A minibinder against the shell protein EutL

A methionine sat at the heart of the site, on a strand within reach of both helices of a 64-residue minibinder. It belonged to the target, EutL, a bacterial microcompartment shell protein from Clostridium perfringens. All structures and outcomes here were computed predictions, and real binding may differ.

Target sequence: MKNDLIRPNVLSVKIISNVSPEMAKKLELEPHHKSLGLITADCDDVTYTALDEATKAAEVDVVYARSMYAGAGNASTKLAGEVIGILAGPSPAEVRSGLNATLDFIDSGVGFVSANEDDSICYYAQCVSRTGSYLSKTAGIREGEALAYLVAPPLEAMYALDAALKAADVEMCEFFAPPTETNFAGALLTGSQSACKAACDAFAEAVQSVASNPLGF

Starting binder: PRNQDISPFSRRDQRLLRRLRRRVRRAMRELRRTGTEASLLRLLEAIERFFDAFDAAEERARAR

Predicted complex (target, then binder):
């Protein structure tokens, strides 16, 4: 239903307490990366945001993060697909802290929001007021700078990105161009914390506007 | 999110990529079940094989 939160599902969480030399080589780990925290989930954008939160809450780094979109059928889904994320840290305790921060974020009421009754149009408009080491690197900005993480179906995203860029003093760091296998598009925008929040609000409003009158122009 | 749309690729490339995606999915289930380093290594290799094949298919499609 309109304004419903589409909750991501955590599929598994594991800790590898003492990483082998073979795994350290495969993941190109630094010498202080002794332990790994693994998470799999069914929504990659929310999980990437959550992993970034972990880098701010504990002494961990995101050393691997990949979306594995399910086959052609996912082109019509409202979720981005299955993801694996790997945190690395100096001890199992630090990695556990990072995984707990990841899980707390996922359980915090953040996610895709439905713009209509049948959930056929869903969007993600998350203001990251202070990026950690993961999203700052992804966006090519300095750690701690703010980010608007914006995702919607292709038409809605293109319309809503235009609205967001006009509504706030933000600039585009990354563009998720349509088409994608999951049938989503979007961008990462940066600016002040208040500008990123305004961009998220303008994006969400614009997606909802299209959803309320999809044939109007 | 990274584009993984295979629809522009040849039928042969699409068949390969679907098979490799199924292997990734199987490796993901095994990792969930066991949580071992060995199962993680197998998953990482399956993902690498998928993206190597994807990149090759993308290059072939671009070259036509």
């Amino acid at each position: 239903m309109k304004n419903d939160l589409i909750r991501p599902n955590v599929l598994s969480v594991k800790i590898i307490s003492n990483v082998s030399p073979e795994m350290a080589k495969k993941l190109e780990l630094e010498p202080h990366h002794k332990s790994l925290g693994l998470i799999t989930a069914d929504c990659d954008d929310v999980t990437y945001t959550a992993l970034d939160e972990a880098t701010k809450a504990a002494e961990v780094d995101v050393v691997y993060a990949r979306s594995m979109y399910a086959g052609a059928g996912n082109a019509s889904t409202k979720l981005a697909g299955e993801v694996i994320g790997i945190l690395a840290g100096p001890s199992p305790a630090e990695v556990r802290s990072g995984l707990n921060a990841t899980l707390d974020f996922i359980d915090s009421g953040v996610g895709f929001v439905s713009a209509n009754e049948d959930d056929s149009i869903c969007y993600y408009a998350q203001c990251v007021s202070r990026t950690g080491s993961y999203l700052s690197k992804t966006a090519g900005i300095r750690e701690g700078e703010a980010l608007a993480y914006l995702v919607a179906p292709p038409l809605e995203a293109m319309y809503a990105l235009d609205a967001a860029l006009k509504a706030a003093d933000v600039e585009m760091c990354e563009f998720f161009a349509p088409p994608t296998e999951t049938n989503f598009a979007g961008a990462l925008l940066t600016g002040s914390q208040s500008a990123c929040k305004a961009a998220c609000d303008a994006f969400a409003e614009a997606v909802q506007s299209v959803a309320s009158n999809p044939l109007g122009f | 999110p990274r584009n993984q749309d295979i629809s522009p690729f040849s039928r042969r490339d699409q068949r390969l990529l679907r098979r490799l995606r199924r292997r990734v999915r199987r490796a993901m289930r095994e990792l969930r079940r066991t949580g071992t380093e060995a199962s993680l290594l197998r998953l990482l290799e399956a993902i690498e094989r998928f993206f190597d094949a994807f990149d090759a298919a993308e290059e072939r499609a671009r070259a036509r």

That methionine was the target's Met68. The binder's first helix lay across the neighboring strands, its second reached the target's Met23 and Lys26, and its N-terminal loop extended to the target's Phe176. This starting binder served as the working design until a mutant improved on it. Residues below are the binder's unless assigned to the target.

The first mutant put tyrosine in place of Asn3, glutamate in place of Gly35 and tryptophan in place of Leu40, and was predicted to diminish binding sharply. Tyr3 reached the target's Phe176 and Phe184, and Glu35 formed a salt bridge with its Lys14. But Trp40 left the target's Met23 and Ile86 for Thr40 and Ile84, perhaps being too bulky for leucine's niche.

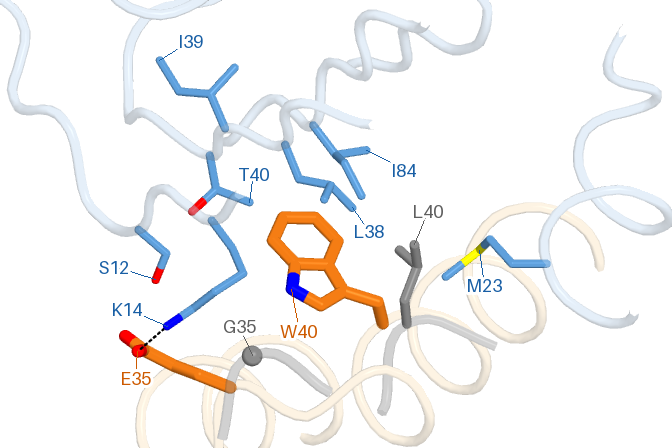
Tryptophan in place of Leu40 and glutamate in place of Gly35, old side chains gray and new ones orange, with target residues including Lys14, Met23 and Leu38 in blue. The close-ups each come from a single predicted structure, whose polar contacts are dashed; a bond that most other predictions lack is treated as absent in the text.

Lysine in place of Pro1, arginine in place of Asp5 and tyrosine in place of Gly35 were predicted to diminish binding greatly. Lys1 paired with the target's Asp44 and Asp45, and both other swaps added hydrogen bonds. Gln4, however, lost its bonds to the backbone of the target's Ser67 and Tyr69, which may have contributed.

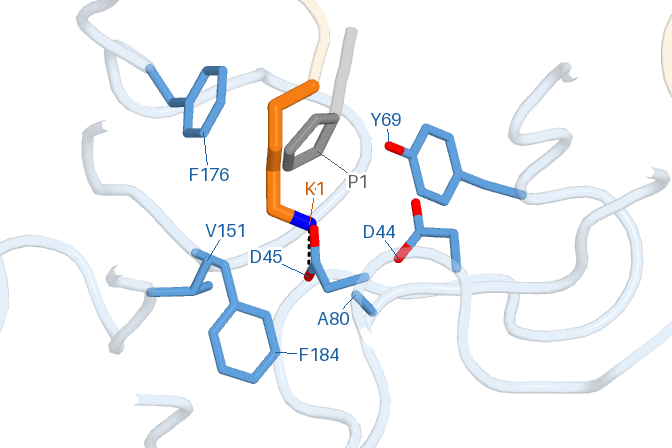
Lysine in place of Pro1, near target Asp44, Asp45 and Phe176.

Arginine in place of Pro1, alanine in place of Arg26 and tryptophan in place of Leu41 left predicted binding about the same. Trp41 kept leucine's neighbors on the target, Glu22, Met23 and Lys26. The binder shifted, giving up Gln4's hydrogen bonds while Arg25 gained a salt bridge to the target's Glu82, possibly an even trade.

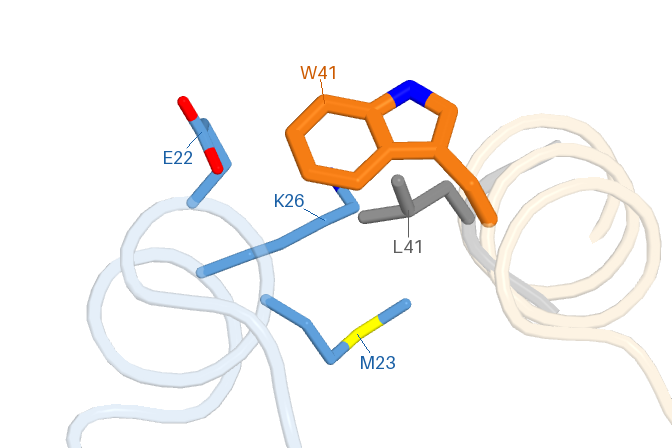
Tryptophan in place of Leu41, beside target Glu22, Met23 and Lys26.

With tyrosine in place of both Arg32 and Leu41, and phenylalanine in place of Leu44, binding was predicted to diminish steeply. Tyr32 exchanged a salt bridge to the target's Glu82 for a hydrogen bond. The other two rings met the target's Met23, and Glu37 lost its bond to the backbone of the target's Ser20, suggesting crowding there.

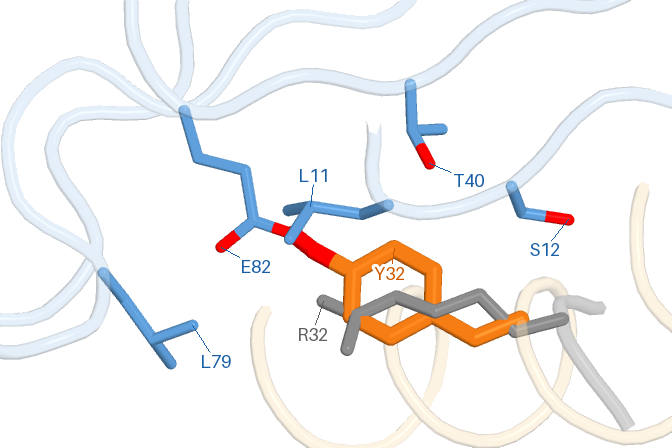
Tyrosine in place of Arg32, with target Ser12, Thr40 and Glu82.

Phenylalanine in place of Arg25, aspartate in place of Arg32 and serine in place of Thr36 were predicted to boost binding. Where arginine had only grazed the surface, Phe25 rested against the target's Met68, Ala70 and Glu82, plausibly burying nonpolar surface. Asp32 hydrogen-bonded to the target's Ser12 and Thr40, while Arg29 took over the salt bridge to its Glu82. No swap could be credited alone, and all three entered the working design.

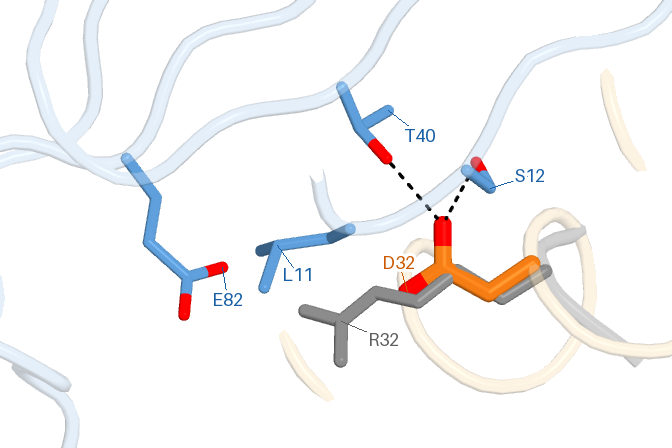
Aspartate in place of Arg32, with target Ser12, Thr40 and Glu82.

The next mutant, with glutamine in place of Phe25, threonine in place of Ser36 and valine in place of Ala61, was predicted to diminish binding severely. Gln25 lost the ring's contacts with the target's Met68 and Ala70, and the binder moved. The other two positions hardly met the target, so the missing ring seemed the likeliest cause.

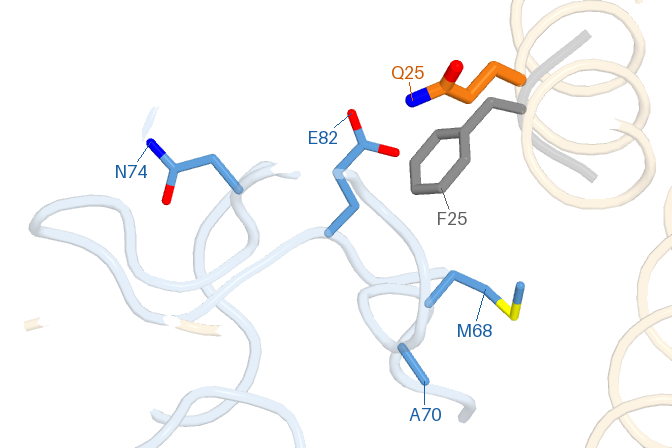
Glutamine in place of Phe25, near target Met68, Ala70 and Glu82.

Tyrosine in place of Leu44 and glutamine in place of Phe51 made little difference to predicted binding. Tyr44 kept leucine's contacts and added a hydrogen bond to the backbone of the target's Lys26. That may have offset losses elsewhere, as Gln51 let go of the target's Arg66 and Met68, and Glu48 lost its salt bridge.

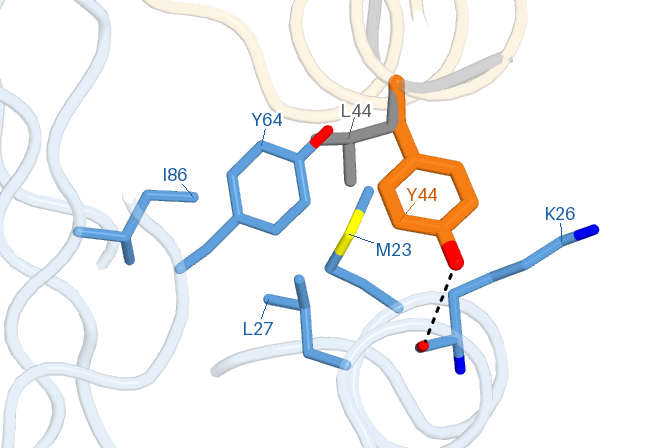
Tyrosine in place of Leu44, among target Lys26, Leu27 and Tyr64.

Arginine in place of Pro1, tyrosine in place of Arg21 and alanine in place of Arg29 were together predicted to diminish binding greatly. Arg1 paired with the target's Asp44 and Asp45, and Tyr21 lay against its Met68 and Tyr69. Yet Arg29's salt bridge to the target's Glu82 vanished along with Asp32's hydrogen bonds, and those polar losses may have outweighed the gains.

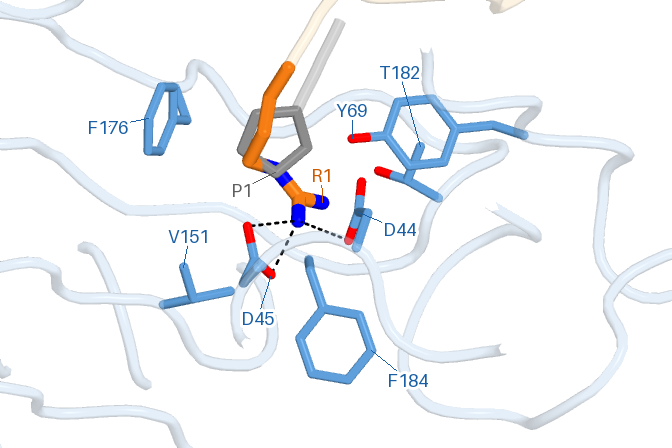
Arginine in place of Pro1, near target Asp44, Asp45 and Tyr69.

A mutant carrying glutamine in place of Phe25, isoleucine in place of Leu43 and tyrosine in place of Glu48 was predicted to diminish binding sharply. The old residues had touched the target's Met68, Ile84 and Lys26, respectively. The new binder could not be placed reliably, so its contacts offered no explanation, though glutamine at position 25 had again accompanied a large loss.

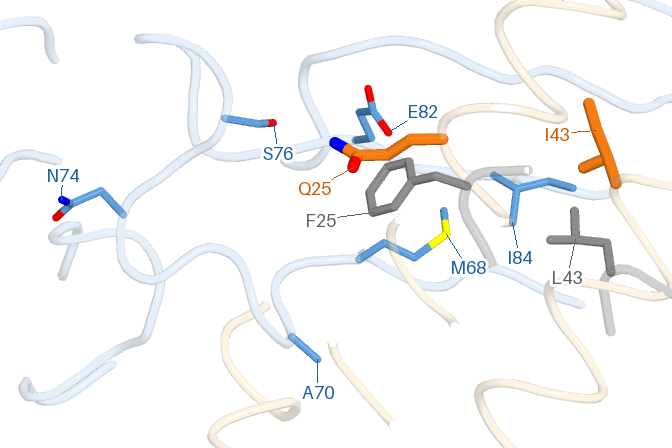
Glutamine in place of Phe25 and isoleucine in place of Leu43, with target Met68 and Ile84.

Tryptophan in place of Gln4, aspartate in place of Gly35 and tyrosine in place of Leu40 were predicted to diminish binding heavily. No trustworthy arrangement of the complex emerged. Removing Gln4's hydrogen-bonding amide and enlarging Leu40, which had nestled among the target's Met23, Leu38 and Ile86, were both possible causes.

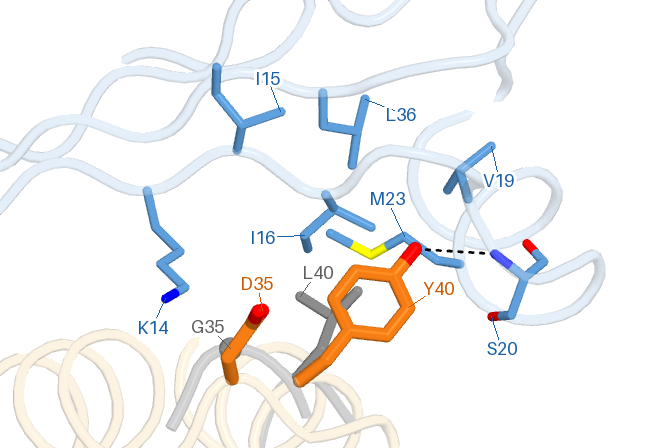
Tyrosine in place of Leu40 and aspartate in place of Gly35, with the old binder overlaid on the new pose, near target Lys14, Ile16 and Met23.

With phenylalanine in place of Met28, tryptophan in place of Leu41 and aspartate in place of Glu45, the prediction was a boost in binding. Met28 had leaned only on the target's Glu82, whereas Phe28 also covered its Thr40, Val83 and Ile84, as a flat, rigid ring might across strands. Trp41 added contact with the target's Glu22, though it had appeared earlier without a net gain. This mutant became the working design.

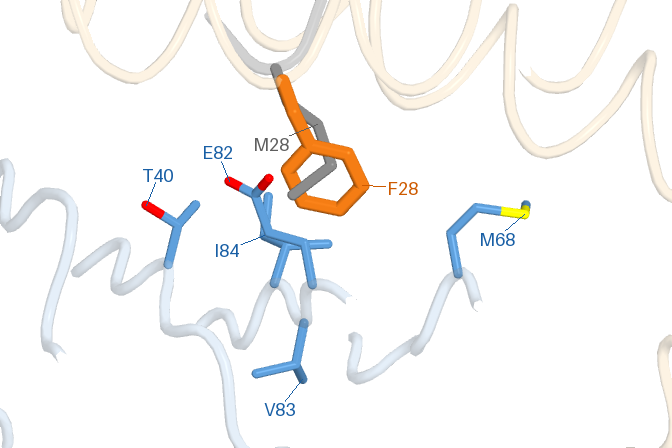
Phenylalanine in place of Met28, with target Thr40, Glu82, Val83 and Ile84.

Glutamate in place of Arg2 and valine in place of Leu31 were predicted to boost binding slightly. Arg2 had held a positive charge beside the target's Arg66. Glu2 turned that likely repulsion into a salt bridge, and its backbone hydrogen-bonded to the target's Tyr69. Val31, like the leucine, only brushed the surface. Both swaps were carried forward.

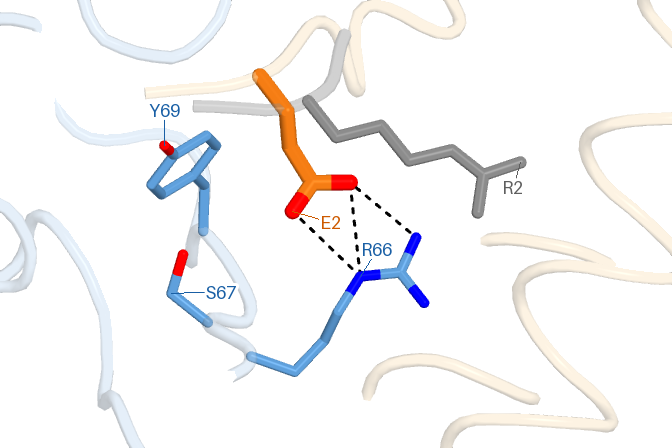
Glutamate in place of Arg2, beside target Arg66, Ser67 and Tyr69.

With arginine in place of both Pro1 and Asp32, and proline in place of Arg11, predicted binding held steady. Arg1 gained salt bridges to the target's Asp44 and Asp45, while Arg32 gave up the hydrogen bonds to its Ser12 and Thr40, perhaps canceling the gain. Position 11 stayed clear of the interface.

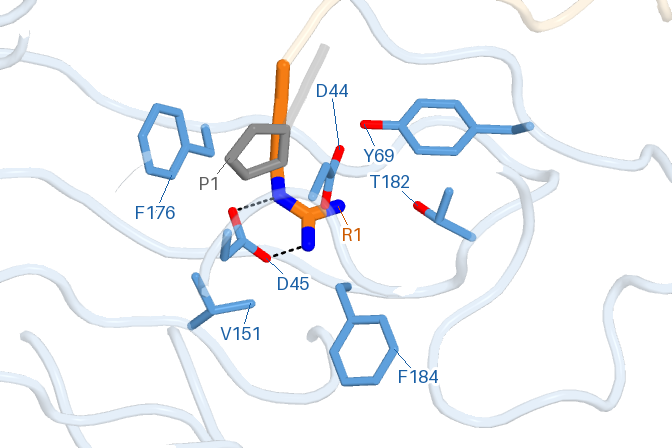
Arginine in place of Pro1, with target Asp44, Asp45 and Phe176.

Arginine in place of each of Pro1, Ser7 and Asp32 left predicted binding essentially unchanged. Arg1 found the same acidic pair, Arg7 scarcely reached the target, and Arg32 paired with the target's Glu82 at the cost of aspartate's hydrogen bonds. Exposed salt bridges often add little, because water already accommodates those charges well.

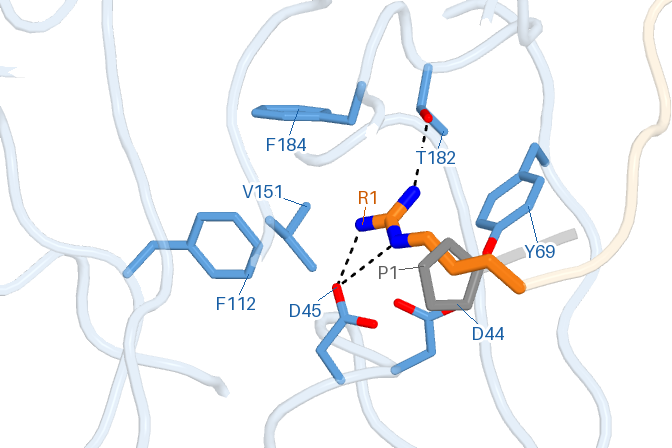
Arginine in place of Pro1, near target Asp44, Asp45 and Thr182.

Methionine in place of Pro1 and arginine in place of Asp32 were predicted neither to boost nor to diminish binding appreciably. Met1 preserved proline's contacts with the target's Val151 and Phe176. Arg32 again traded the bonds to the target's Ser12 and Thr40 for a salt bridge, suggesting two comparable ways to occupy that polar patch.

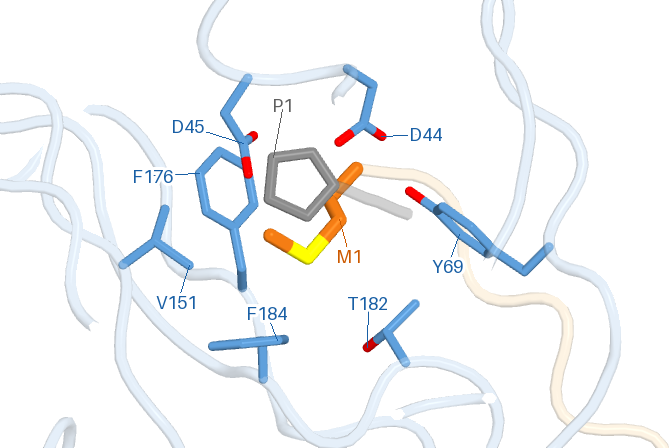
Methionine in place of Pro1, beside target Val151 and Phe176.

Another mutant put arginine in place of Glu2, methionine in place of Phe28 and aspartate in place of Glu48, and predicted binding stayed about level. Asp48 kept the salt bridge to the target's Lys26, but Arg2 again faced its Arg66 and Met28 made only glancing contact. The contacts did not explain why undoing two earlier swaps cost so little.

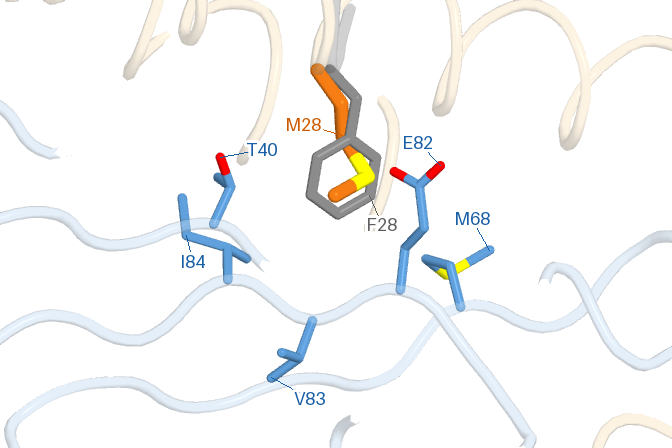
Methionine in place of Phe28, with target Thr40, Glu82 and Ile84.

Histidine in place of Gln4, with arginine in place of both Phe28 and the binder's Asp45, was predicted to diminish binding drastically. The binder's position became too uncertain to read contacts from. Burying a charge where Phe28 had covered the target's Val83 and Ile84 could have been costly, as could disturbing Gln4's hydrogen bonds.

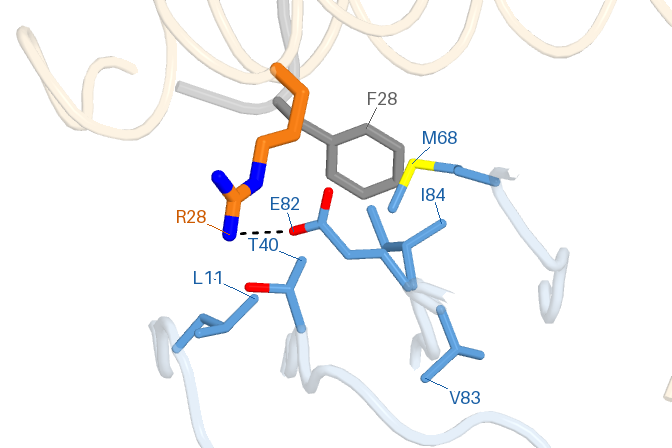
Arginine in place of Phe28, with target Thr40, Val83 and Ile84.

With threonine in place of Asp32, aspartate in place of Leu44 and valine in place of Ile47, binding was predicted to diminish greatly. This mutant also lacked a dependable placement. Leu44 had sat among the target's Met23, Leu27 and Tyr64, largely nonpolar surroundings that would probably suit a carboxylate poorly.

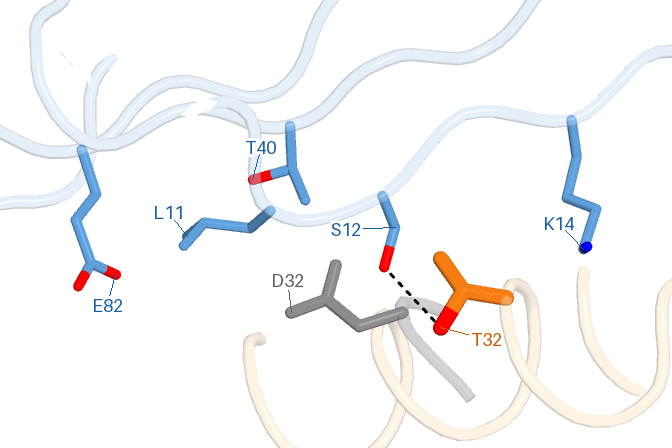
Threonine in place of Asp32, near target Ser12, Thr40 and Glu82.

Arginine in place of both Glu2 and Asp32, with methionine in place of Phe28, was predicted to diminish binding. Arg2 brought back the like charge beside the target's Arg66, Met28 retained only its Glu82, and Arg32 paired with that same glutamate. Each swap had been tolerated in other company, so small costs may have accumulated.

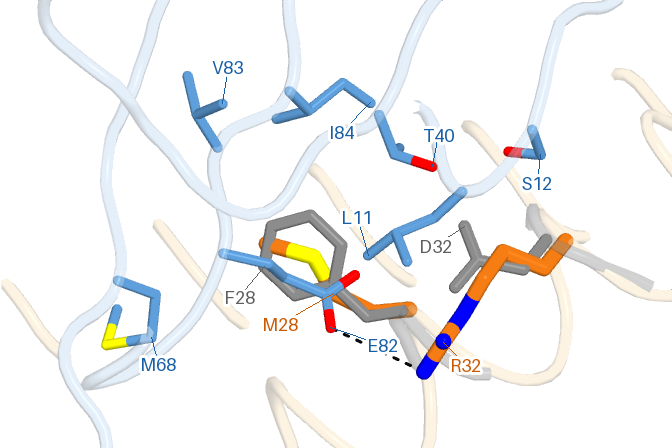
Arginine in place of Asp32 and methionine in place of Phe28, with target Ser12, Thr40, Glu82 and Ile84.

The best design overall was therefore the working design carrying Glu2, Phe25, Phe28, Val31, Asp32, Ser36, Trp41 and Asp45. Together these swaps were predicted to boost binding greatly over the start, with a confidently modelled interface.

Final binder: PENQDISPFSRRDQRLLRRLRRRVFRAFREVDRTGSEASLWRLLDAIERFFDAFDAAEERARAR

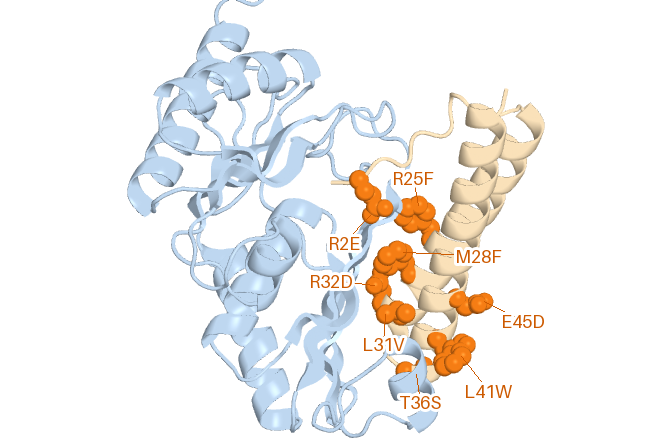
The whole final complex, with the target pale blue, the binder pale orange and side chains that differ from the start as orange spheres.

What the predictions favored against EutL was a nonpolar center with a polar rim. Val24, Phe25, Phe50 and Phe51 gathered around the target's Met68, while Phe28 and Leu43 covered its Ile84. Leu40, Trp41 and Leu44 met the target's Met23. Phenylalanine was favored at positions 25 and 28, although neither swap was tested alone and methionine could sometimes serve at 28.

At the rim, the predictions favored Gln4 bonding to the backbone of the target's Ser67 and Tyr69, Glu37 bonding to its Ser20 and, mildly, an acid at position 2 facing its Arg66. Position 32 accepted aspartate or arginine, and a positive charge at position 1 brought no evident gain. With the caution that swaps always came in groups, the predictions argued against large rings at 40, glutamine at 25, charges at 28 or 44, and replacing Gln4. They favored filling out the nonpolar center while keeping the surrounding hydrogen bonds intact.